This walk-through follows a nanobody as its contact surface was altered a little at a time against the PTS sugar transporter subunit IIA from Spiroplasma. IIA proteins help relay phosphate in the system that bacteria use to import sugars. Every structure and every binding outcome described here was computed; none was measured in the laboratory.

Target sequence (possibly one domain of the protein): MEKNQILKPEQIFLDIDESSQKETFIKIASVAKELNFINKEKKLIKAFYKREKESSTGFGDGFAIPHARNNDIKKPGIFFLRLKDGVEWDALDGNPVKIVIALIVPLDKASDTHLELLSKVAQRIIKPEVQKVLSTSKDKEKILKELMG
Starting nanobody: DVQLVESGGGLVQPGGSLRLSCAYSGSIIFLLKMDWYRQAPGKERELVAGIYRSSDSSADSTNYADSVKGRFTISRDSAKNTVYLQMNSLKPEDTAVYYCNAYLITGYDLNRYWGQGTQVTVSS

The predicted pose of the binder on its target:
């Protein structure tokens, strides 16, 4: 799986003003459509909500990994959003979320690609040294390298 | 489904020791990290210690809250599907319900699971 096709600097947004889970999903869907990952923004937003209904993707320490699979997703993608202010996400530790890492995967690449990508991202973000870079760096290339690296 | 079961809590005098165990079971695709948290009455749940294995290392990586460094040791025995918290030099402020917590992949999802907790009481 080519790393430079999954996450590019254009998919990294630092210290943005989105102030709710809904606004965050809308932002992700808008960018995904602009960059030709999807055709239908509403379908992606609904998929994120469907996953959140099963259990919160807010794992704690200010991080969330919303993820979605559907027929409208053309190619795998990761979207990194660092929010200026913490946002309510029903996180398991009760804390607001400031860093959102969204994963989207085409349905026909379902189990293998999805699990591989989810495992890779998760293994990075549980490391305290990686969390520090993702939380504080203003360099998108550094964030890309730490997350994908 | 996934289950985490804590054991080993109890009443102990200041300066004493306890060993907590967290046994995990279920349909686990990938186990990322195991943590111990604690919650004292009227306080928020706080991280005590965590353990994970990096793909780049043959050894487990660990982290600790400042308040327990040098006194507590987290370890795991993958053959027994168990994570331990060895607690030495216990103080009254260590009194809390201790919860184990796991980050793991089941099916197509990354999820976080909690045990029911075990009470640790440090009192003379």
């Amino acid at each position: 799986m080519e790393k430079n096709q999954i996450l590019k600097p254009e998919q990294i947004f630092l210290d943005i003003d989105e102030s709710s889970q809904k606004e965050t999903f809308i932002k992700i869907a808008s960018v995904a459509k602009e960059l030709n990952f999807i055709n239908k923004e509403k379908k992606l937003i609904k998929a994120f909500y469907k996953r959140e209904k099963e259990s919160s993707t807010g794992f704690g320490d200010g991080f969330a990994i919303p993820h979605a699979r559907n027929n409208d997703i053309k190619k795998p993608g990761i979207f990194f959003l660092r929010l200026k202010d913490g946002v309510e996400w029903d996180a398991l530790d009760g804390n607001p979320v400031k860093i959102v890492i969204a994963l989207i995967v085409p349905l026909d690449k379902a189990s293998d690609t999805h699990l591989e990508l989810l495992s890779k991202v998760a293994q990075r973000i549980i490391k305290p040294e990686v969390q520090k870079v993702l939380s504080t760096s203003k360099d998108k290339e550094k964030i890309l390298k730490e997350l994908m690296g | 489904d996934v289950q985490l079961v804590e054991s080993g809590g109890g009443l102990v005098q200041p300066g004493g020791s306890l060993r907590l165990s967290c046994a995990y079971s279920g349909s686990i695709i990938f186990l990322l990290k195991m943590d111990w948290y604690r919650q004292a009455p009227g306080k928020e749940r706080e991280l005590v210690a965590g353990i994970y294995r990096s793909s780049d290392s043959s050894a487990d990586s660990t982290n600790y809250a400042d308040s327990v460094k040098g006194r507590f040791t987290i370890s795991r025995d993958s053959a027994k599907n168990t994570v331990y918290l060895q607690m030495n030099s216990l103080k009254p402020e260590d009194t809390a319900v201790y919860y184990c917590n796991a980050y793991l992949i089941t099916g197509y999802d990354l999820n976080r699971y909690w045990g029911q907790g075990t009470q640790v009481t440090v009192s003379s």

Residues are numbered sequentially along each chain. In the starting model, the binder's CDR3 did most of the work. Its Leu110 sat among the target's Phe59, Leu118 and Ala122, flanked by Ile105, Tyr108, Asp109, Asn111 and Arg112. CDR1 leaned on the target's helical residues Ala122, Gln123 and Ile126 through Phe30, Leu32 and Lys33, while CDR2 reached Ile126, Lys127 and Pro128, mainly through Tyr52. Each round began from the running best, which at first was this design.

The first round tried L110T in CDR3. Leu110 touched the target's Phe59, Leu118 and Ala122, and its backbone hydrogen-bonded to Arg51. Variant L110T was annotated as affinity-lowering by the prediction, so the running best stayed put. The model could not place Thr110 reliably. A likely reason is that threonine is smaller and more polar than leucine, a poor match for nonpolar neighbors.

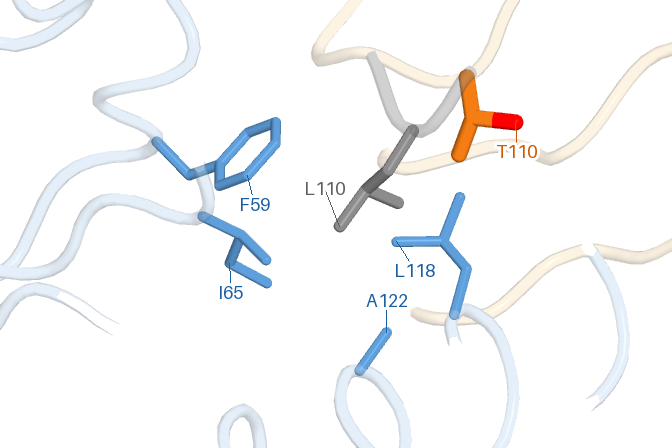
Close-up of L110T laid onto the earlier design's pose, with the old side chain gray, the new one orange, and the target's Phe59, Ile65, Leu118 and Ala122 blue. In every panel, a dashed line is a polar contact in that particular model; the discussion ignores those that don't recur across predictions.

The second round turned to CDR1 with F30H. Phe30 rested against the target's Gln123. Let's talk about F30H: it was not predicted to change binding to the target noticeably, and it was not carried forward. His30 made only faint contact with Ser119 and Gln123, and the binder's Ser54 lost its hydrogen bond to Lys127. Perhaps the phenylalanine had been contributing little.

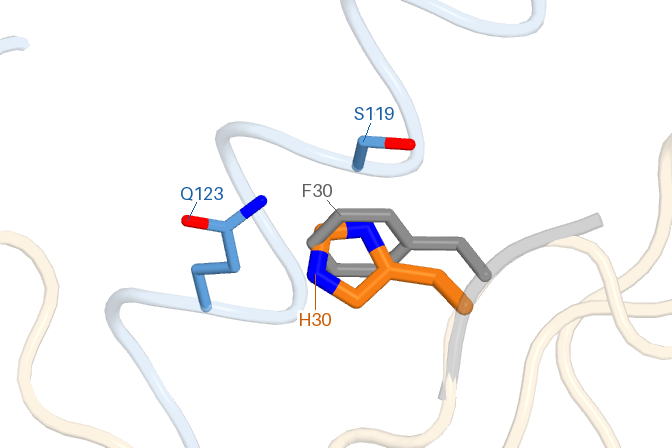
Close-up of F30H beside the target's Ser119 and Gln123.

Next came R112A, in CDR3. The Arg112 side chain lay against the target's Phe59 and Leu92 and hydrogen-bonded to the backbone of Phe59. Note that R112A was expected to leave the complex with the target about as strong as before, so Arg112 remained. Ala112 kept only Leu92. Leu32 gained Ile126, but Lys33 lost that same residue, Ser54 lost its hydrogen bond to Lys127, and Leu110 lost Phe59. These gains and losses may have roughly offset one another.

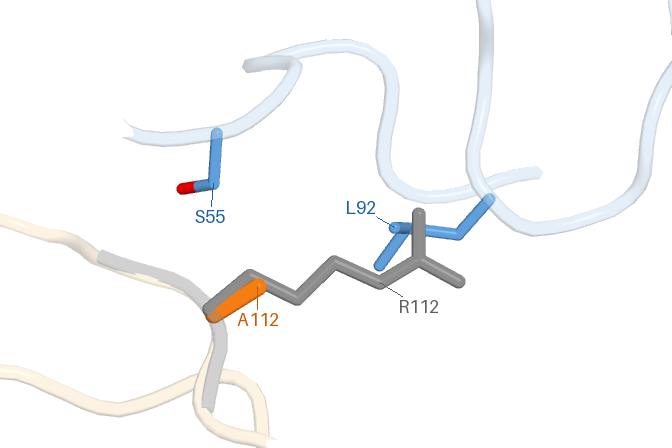
Close-up of R112A, with the old binder laid onto the new pose and the target's Ser55 and Leu92 shown.

The fourth round tested Y108L. Tyr108 touched the target's Arg69, Ser111 and His114, and its backbone hydrogen-bonded to His114. Variant Y108L was annotated as affinity-preserving, again by prediction, and the running best did not change. Leu108 kept the backbone hydrogen bond and the contact with His114, gave up Arg69 and Ser111, and gained Leu115. Leucine's nonpolar side chain suits that new neighbor, which may have made up for the lost aromatic ring.

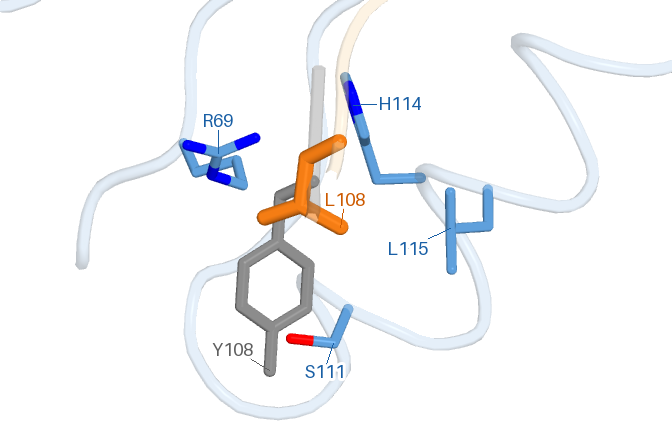
Close-up of Y108L near the target's Arg69, Ser111, His114 and Leu115.

The fifth round returned to Leu110, still in its original surroundings, with L110E. Let's talk about L110E: the prediction was that it hurt binding to the target, and it was set aside. As with threonine, no dependable placement emerged for the new side chain. Glutamate is charged, and the likely problem is the cost of putting that charge among nonpolar residues such as Phe59 and Leu118.

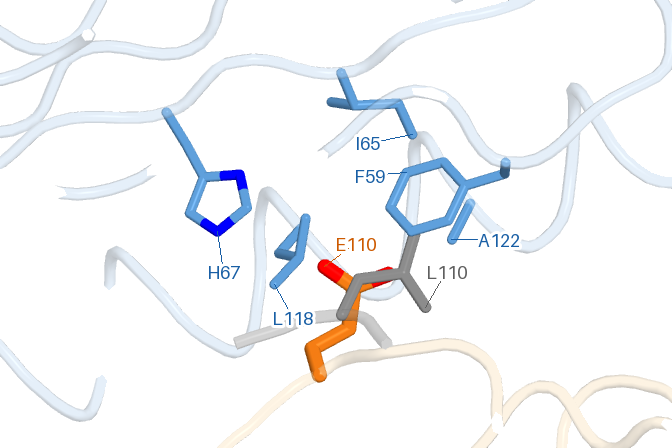
Close-up of L110E laid onto the earlier design's pose, with the target's Phe59, Ile65, His67, Leu118 and Ala122.

Round six made two CDR1 substitutions together, I29R+L32F. Ile29 had no steady contact with the target, while Leu32 touched Ala122 and Gln123. Note that I29R+L32F was expected to strengthen the complex with the target, and the pair became the running best. Arg29 now lay against Leu115, and Phe32 added Ser119 to the two residues leucine had reached. Elsewhere, Ser55 gained a hydrogen bond to Gln123, Tyr103 reached Ile126 and Leu110 reached Ile65, while Phe30 let go of Gln123. Phenylalanine's larger nonpolar surface may have helped, but the two changes were never separated, so neither can claim the gain.

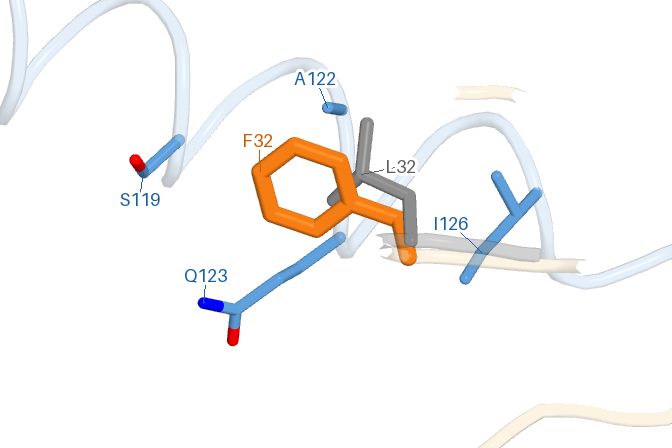
Close-up of L32F facing the target's Ser119, Ala122, Gln123 and Ile126.

Round seven tried I105L in CDR3, where Ile105 touched the target's Leu118. Variant I105L was annotated as affinity-lowering in the computed ranking, and Ile105 was kept. Yet Leu105 held on to Leu118 and added Leu115, and the backbone of Ser55 gained a hydrogen bond to Gln123. The contacts do not explain the drop; a longer contact list is no guarantee of a better prediction.

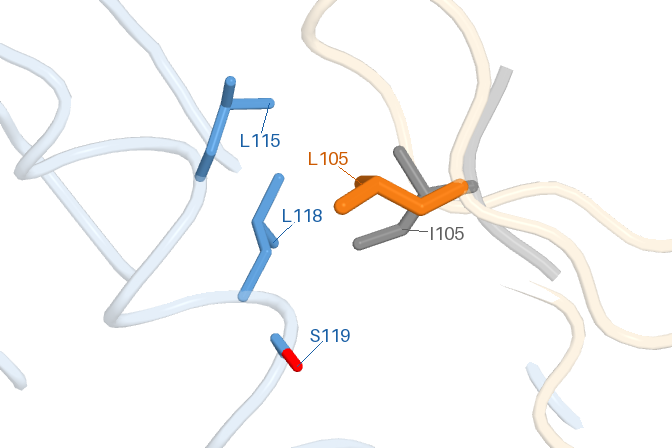
Close-up of I105L near the target's Leu115, Leu118 and Ser119.

Round eight changed another CDR3 residue, with Y103L. Tyr103 touched the target's Phe59 and Ile126. Let's talk about Y103L: it was predicted to help binding to the target, and it joined the running best. Leu103 kept Phe59 but gave up Ile126. Meanwhile the binder's Asp56 formed a salt bridge with Lys127, and Ile105 reached Leu115. Leucine is smaller but still nonpolar, which suits Phe59, and the new pairing of opposite charges at Asp56 may have added to the gain.

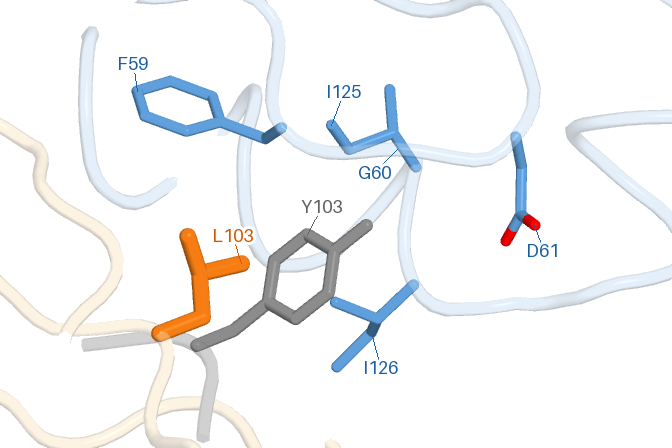
Close-up of Y103L with the target's Phe59, Gly60, Asp61, Ile125 and Ile126.

Round nine tried R112A again, now in a binder carrying Arg29, Phe32 and Leu103. Arg112 still touched Phe59 and Leu92 and hydrogen-bonded to the backbone of Phe59. Note that R112A was expected this time to strengthen the complex with the target, and it was carried forward. Ala112 kept Phe59 and lost both Leu92 and the hydrogen bond. In round three the same substitution had come with lost contacts at other binder residues; here none were seen. That may be why the two outcomes differed, though the contacts alone do not account for a gain.

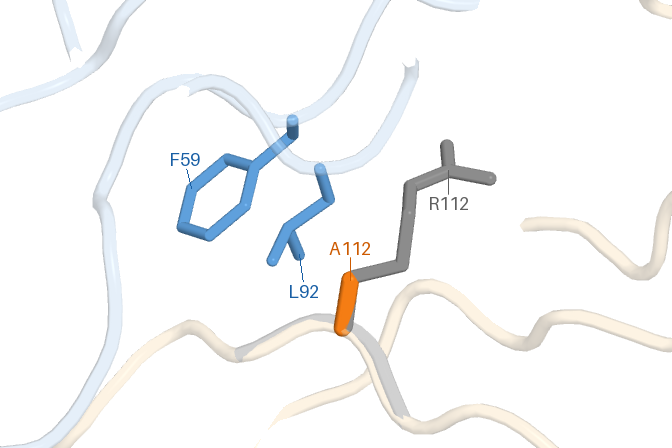
Close-up of R112A beside the target's Phe59 and Leu92.

The tenth round tested N111K. Asn111 hydrogen-bonded to the target's Arg51 and Ser55. Variant N111K was annotated as affinity-preserving by the model, and Asn111 stayed. Lys111 only grazed Arg51, Glu54 and Phe59. Ile105 gained Ser119, while the backbone of Leu110 lost a hydrogen bond to His67. Asparagine's polar contacts were apparently not essential to the predicted binding.

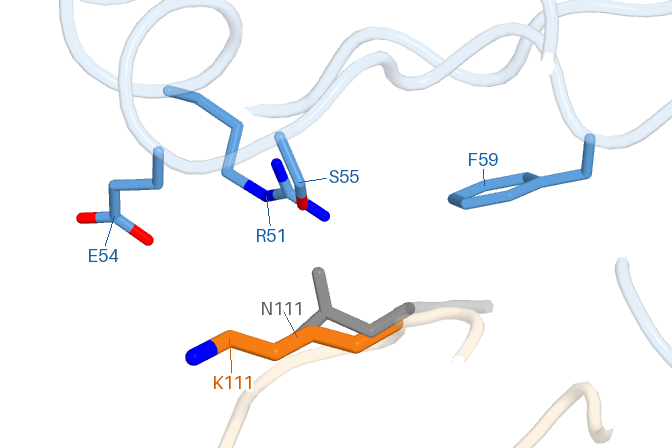
Close-up of N111K with the target's Arg51, Glu54, Ser55 and Phe59.

The eleventh round paired two CDR2 substitutions, Y52V+S55E. Tyr52 touched the target's Ile126, Lys127 and Pro128, and Ser55 hydrogen-bonded to Gln123. Let's talk about Y52V+S55E: together they were predicted to hurt binding to the target, and neither was kept. Val52 held only Ile126, while Glu55 still touched Gln123 but without the hydrogen bond. Ile105 gained Ser119, Phe32 lost Ile126, and the salt bridge between Asp56 and Lys127 disappeared. Valine's smaller side chain offers less contact surface than tyrosine's, a plausible part of the loss, but the pair leaves the blame unassigned.

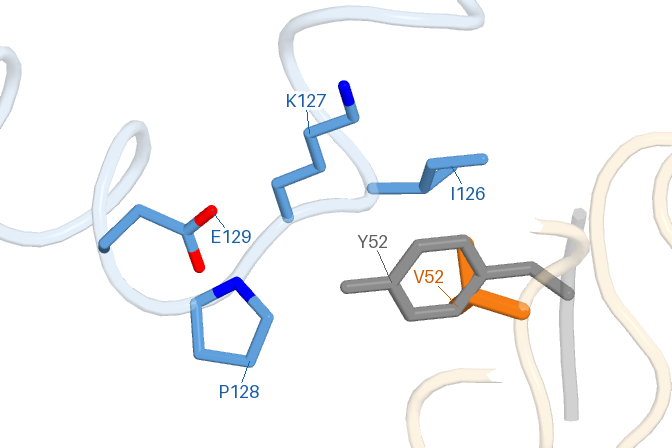
Close-up of Y52V near the target's Ile126, Lys127, Pro128 and Glu129.

Round twelve came back to position 110 with L110V. By now Leu110 touched Phe59, Ile65, Leu118 and Ala122, and its backbone hydrogen-bonded to Arg51 and His67. Note that L110V was expected to weaken the complex with the target, and by a large margin, so it was dropped. Val110 lost Ile65, Ala122 and the bond to His67. Phe30 and the backbone of Ser55 gained contacts with Gln123, but Phe32 lost Ile126, Ile105 lost Leu118 and Ala112 lost Phe59. Valine is nonpolar too, so its smaller size is the likelier fault.

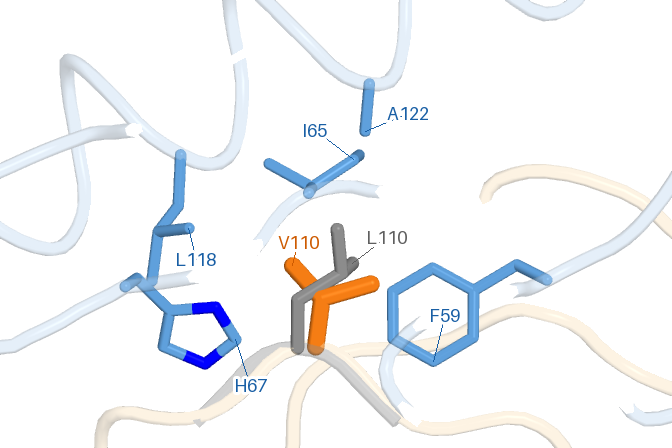
Close-up of L110V among the target's Phe59, Ile65, His67, Leu118 and Ala122.

Round thirteen combined R53S+S54D in CDR2. Arg53 had no steady contact, and Ser54 made only slight contact with the target's Lys127. Variant R53S+S54D was annotated as affinity-preserving in the prediction, and the running best stood. Ser53 remained without steady contact, and Asp54 still only brushed Lys127. Phe32 lost Ile126, and Asp56 lost its salt bridge with Lys127. An added negative charge near a lysine might have been expected to help, but removing Arg53's positive charge at the same time clouds the reading.

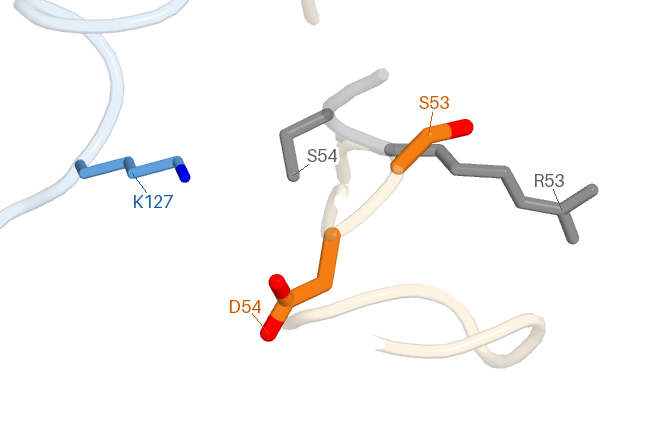
Close-up of R53S+S54D beside the target's Lys127.

Round fourteen joined F32Y+N111Y. Phe32 touched the target's Ser119, Ala122, Gln123 and Ile126, and Asn111 hydrogen-bonded to Arg51 and Ser55. Let's talk about F32Y+N111Y: the pair was not predicted to change binding to the target appreciably, and it was not adopted. Tyr32 kept all four neighbors and added a hydrogen bond to Ser119. Tyr111 touched Arg51 and Glu54, with a hydrogen bond to Glu54. Against that, Ile105 lost Leu118, and Leu110 lost Ile65 and its backbone bond to His67. The new polar contacts may simply have balanced those losses.

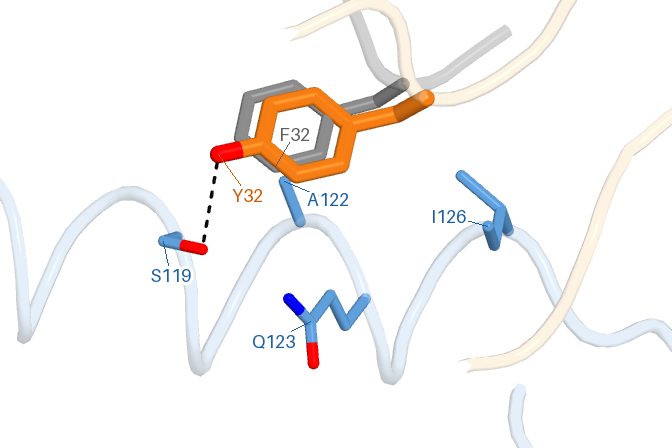
Close-up of F32Y with the target's Ser119, Ala122, Gln123 and Ile126.

Round fifteen tried a larger side chain at the same CDR3 site, L110Y, replacing the leucine that touched Phe59, Ile65, Leu118 and Ala122. Note that L110Y was expected to weaken the complex with the target severely, and Leu110 stayed. Tyr110 kept Phe59, Ile65 and Leu118 but lost Ala122 and the backbone bond to His67. Phe30 and Ile105 gained Ser119 and Ser54 gained Lys127, while Phe32 lost Ile126 and Ala112 lost Phe59. Tyrosine's bulk and polar hydroxyl probably fit this spot poorly.

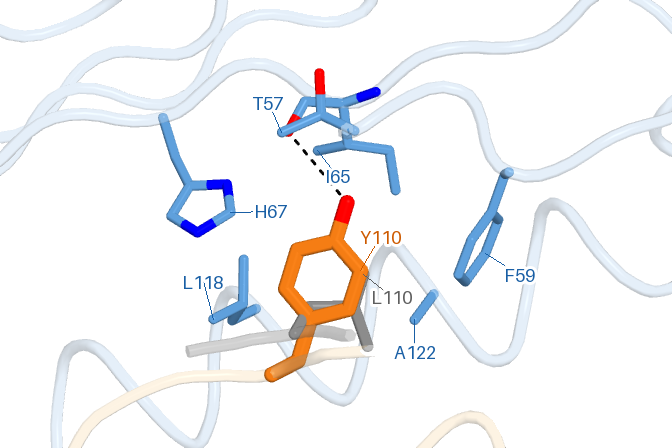
Close-up of L110Y with the target's Thr57, Phe59, Ile65, His67, Leu118 and Ala122.

Round sixteen combined L103Y+D109W. Leu103 touched the target's Phe59, and Asp109 sat close to Glu54, a residue of like charge. Variant L103Y+D109W was annotated as strongly affinity-lowering, by prediction, and was rejected. Tyr103 regained Ile126 alongside Phe59, and Trp109 lay against Arg51 and His67. The contacts do not explain so large a drop, since an unfavorable pairing of charges had also been removed, and the two changes cannot be told apart.

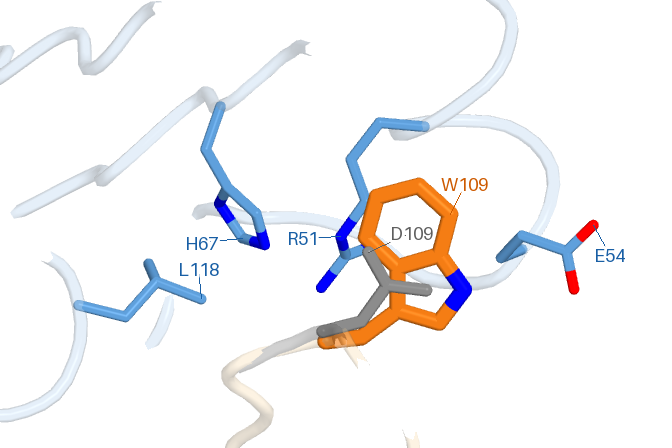
Close-up of D109W near the target's Arg51, Glu54, His67 and Leu118.

The overall best was therefore the running best from round nine, carrying I29R, L32F, Y103L and R112A. It was predicted to bind far better than the starting design, with moderate confidence in its modelled interface.

Best design: DVQLVESGGGLVQPGGSLRLSCAYSGSIRFLFKMDWYRQAPGKERELVAGIYRSSDSSADSTNYADSVKGRFTISRDSAKNTVYLQMNSLKPEDTAVYYCNALLITGYDLNAYWGQGTQVTVSS

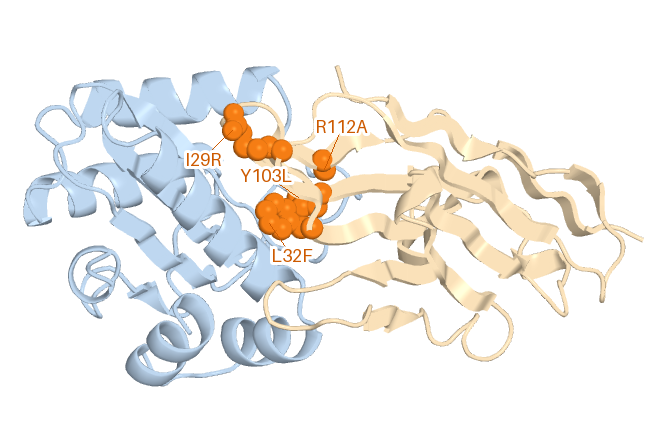
The whole final complex, with the target pale blue, the binder pale orange, and the side chains that differ from the start shown as orange spheres.

What the predictions favor, above all, is a leucine at position 110, set among the target's Phe59, Ile65, Leu118 and Ala122. Threonine, glutamate, valine and tyrosine all did worse there, so polar, charged, shorter and bulkier aromatic side chains are best avoided. Position 105 favored isoleucine over leucine. Position 32 appears to suit an aromatic side chain against the helical residues Ser119 to Ile126, though phenylalanine arrived with Arg29 and tyrosine was tried only alongside N111Y. Position 103 favored leucine, facing Phe59, over tyrosine. Position 112 favored alanine, but only once the other three changes were in place, a reminder that a substitution's value can depend on its background. Tyr52 and Ser55 are worth keeping together, as are Leu103 and Asp109, because changing either pair was predicted to cost affinity, even if the responsible member is unknown. Positions 30, 108 and 111 tolerated the single changes tried, as did 53 and 54 when changed together, so they look like freer ground for new ideas.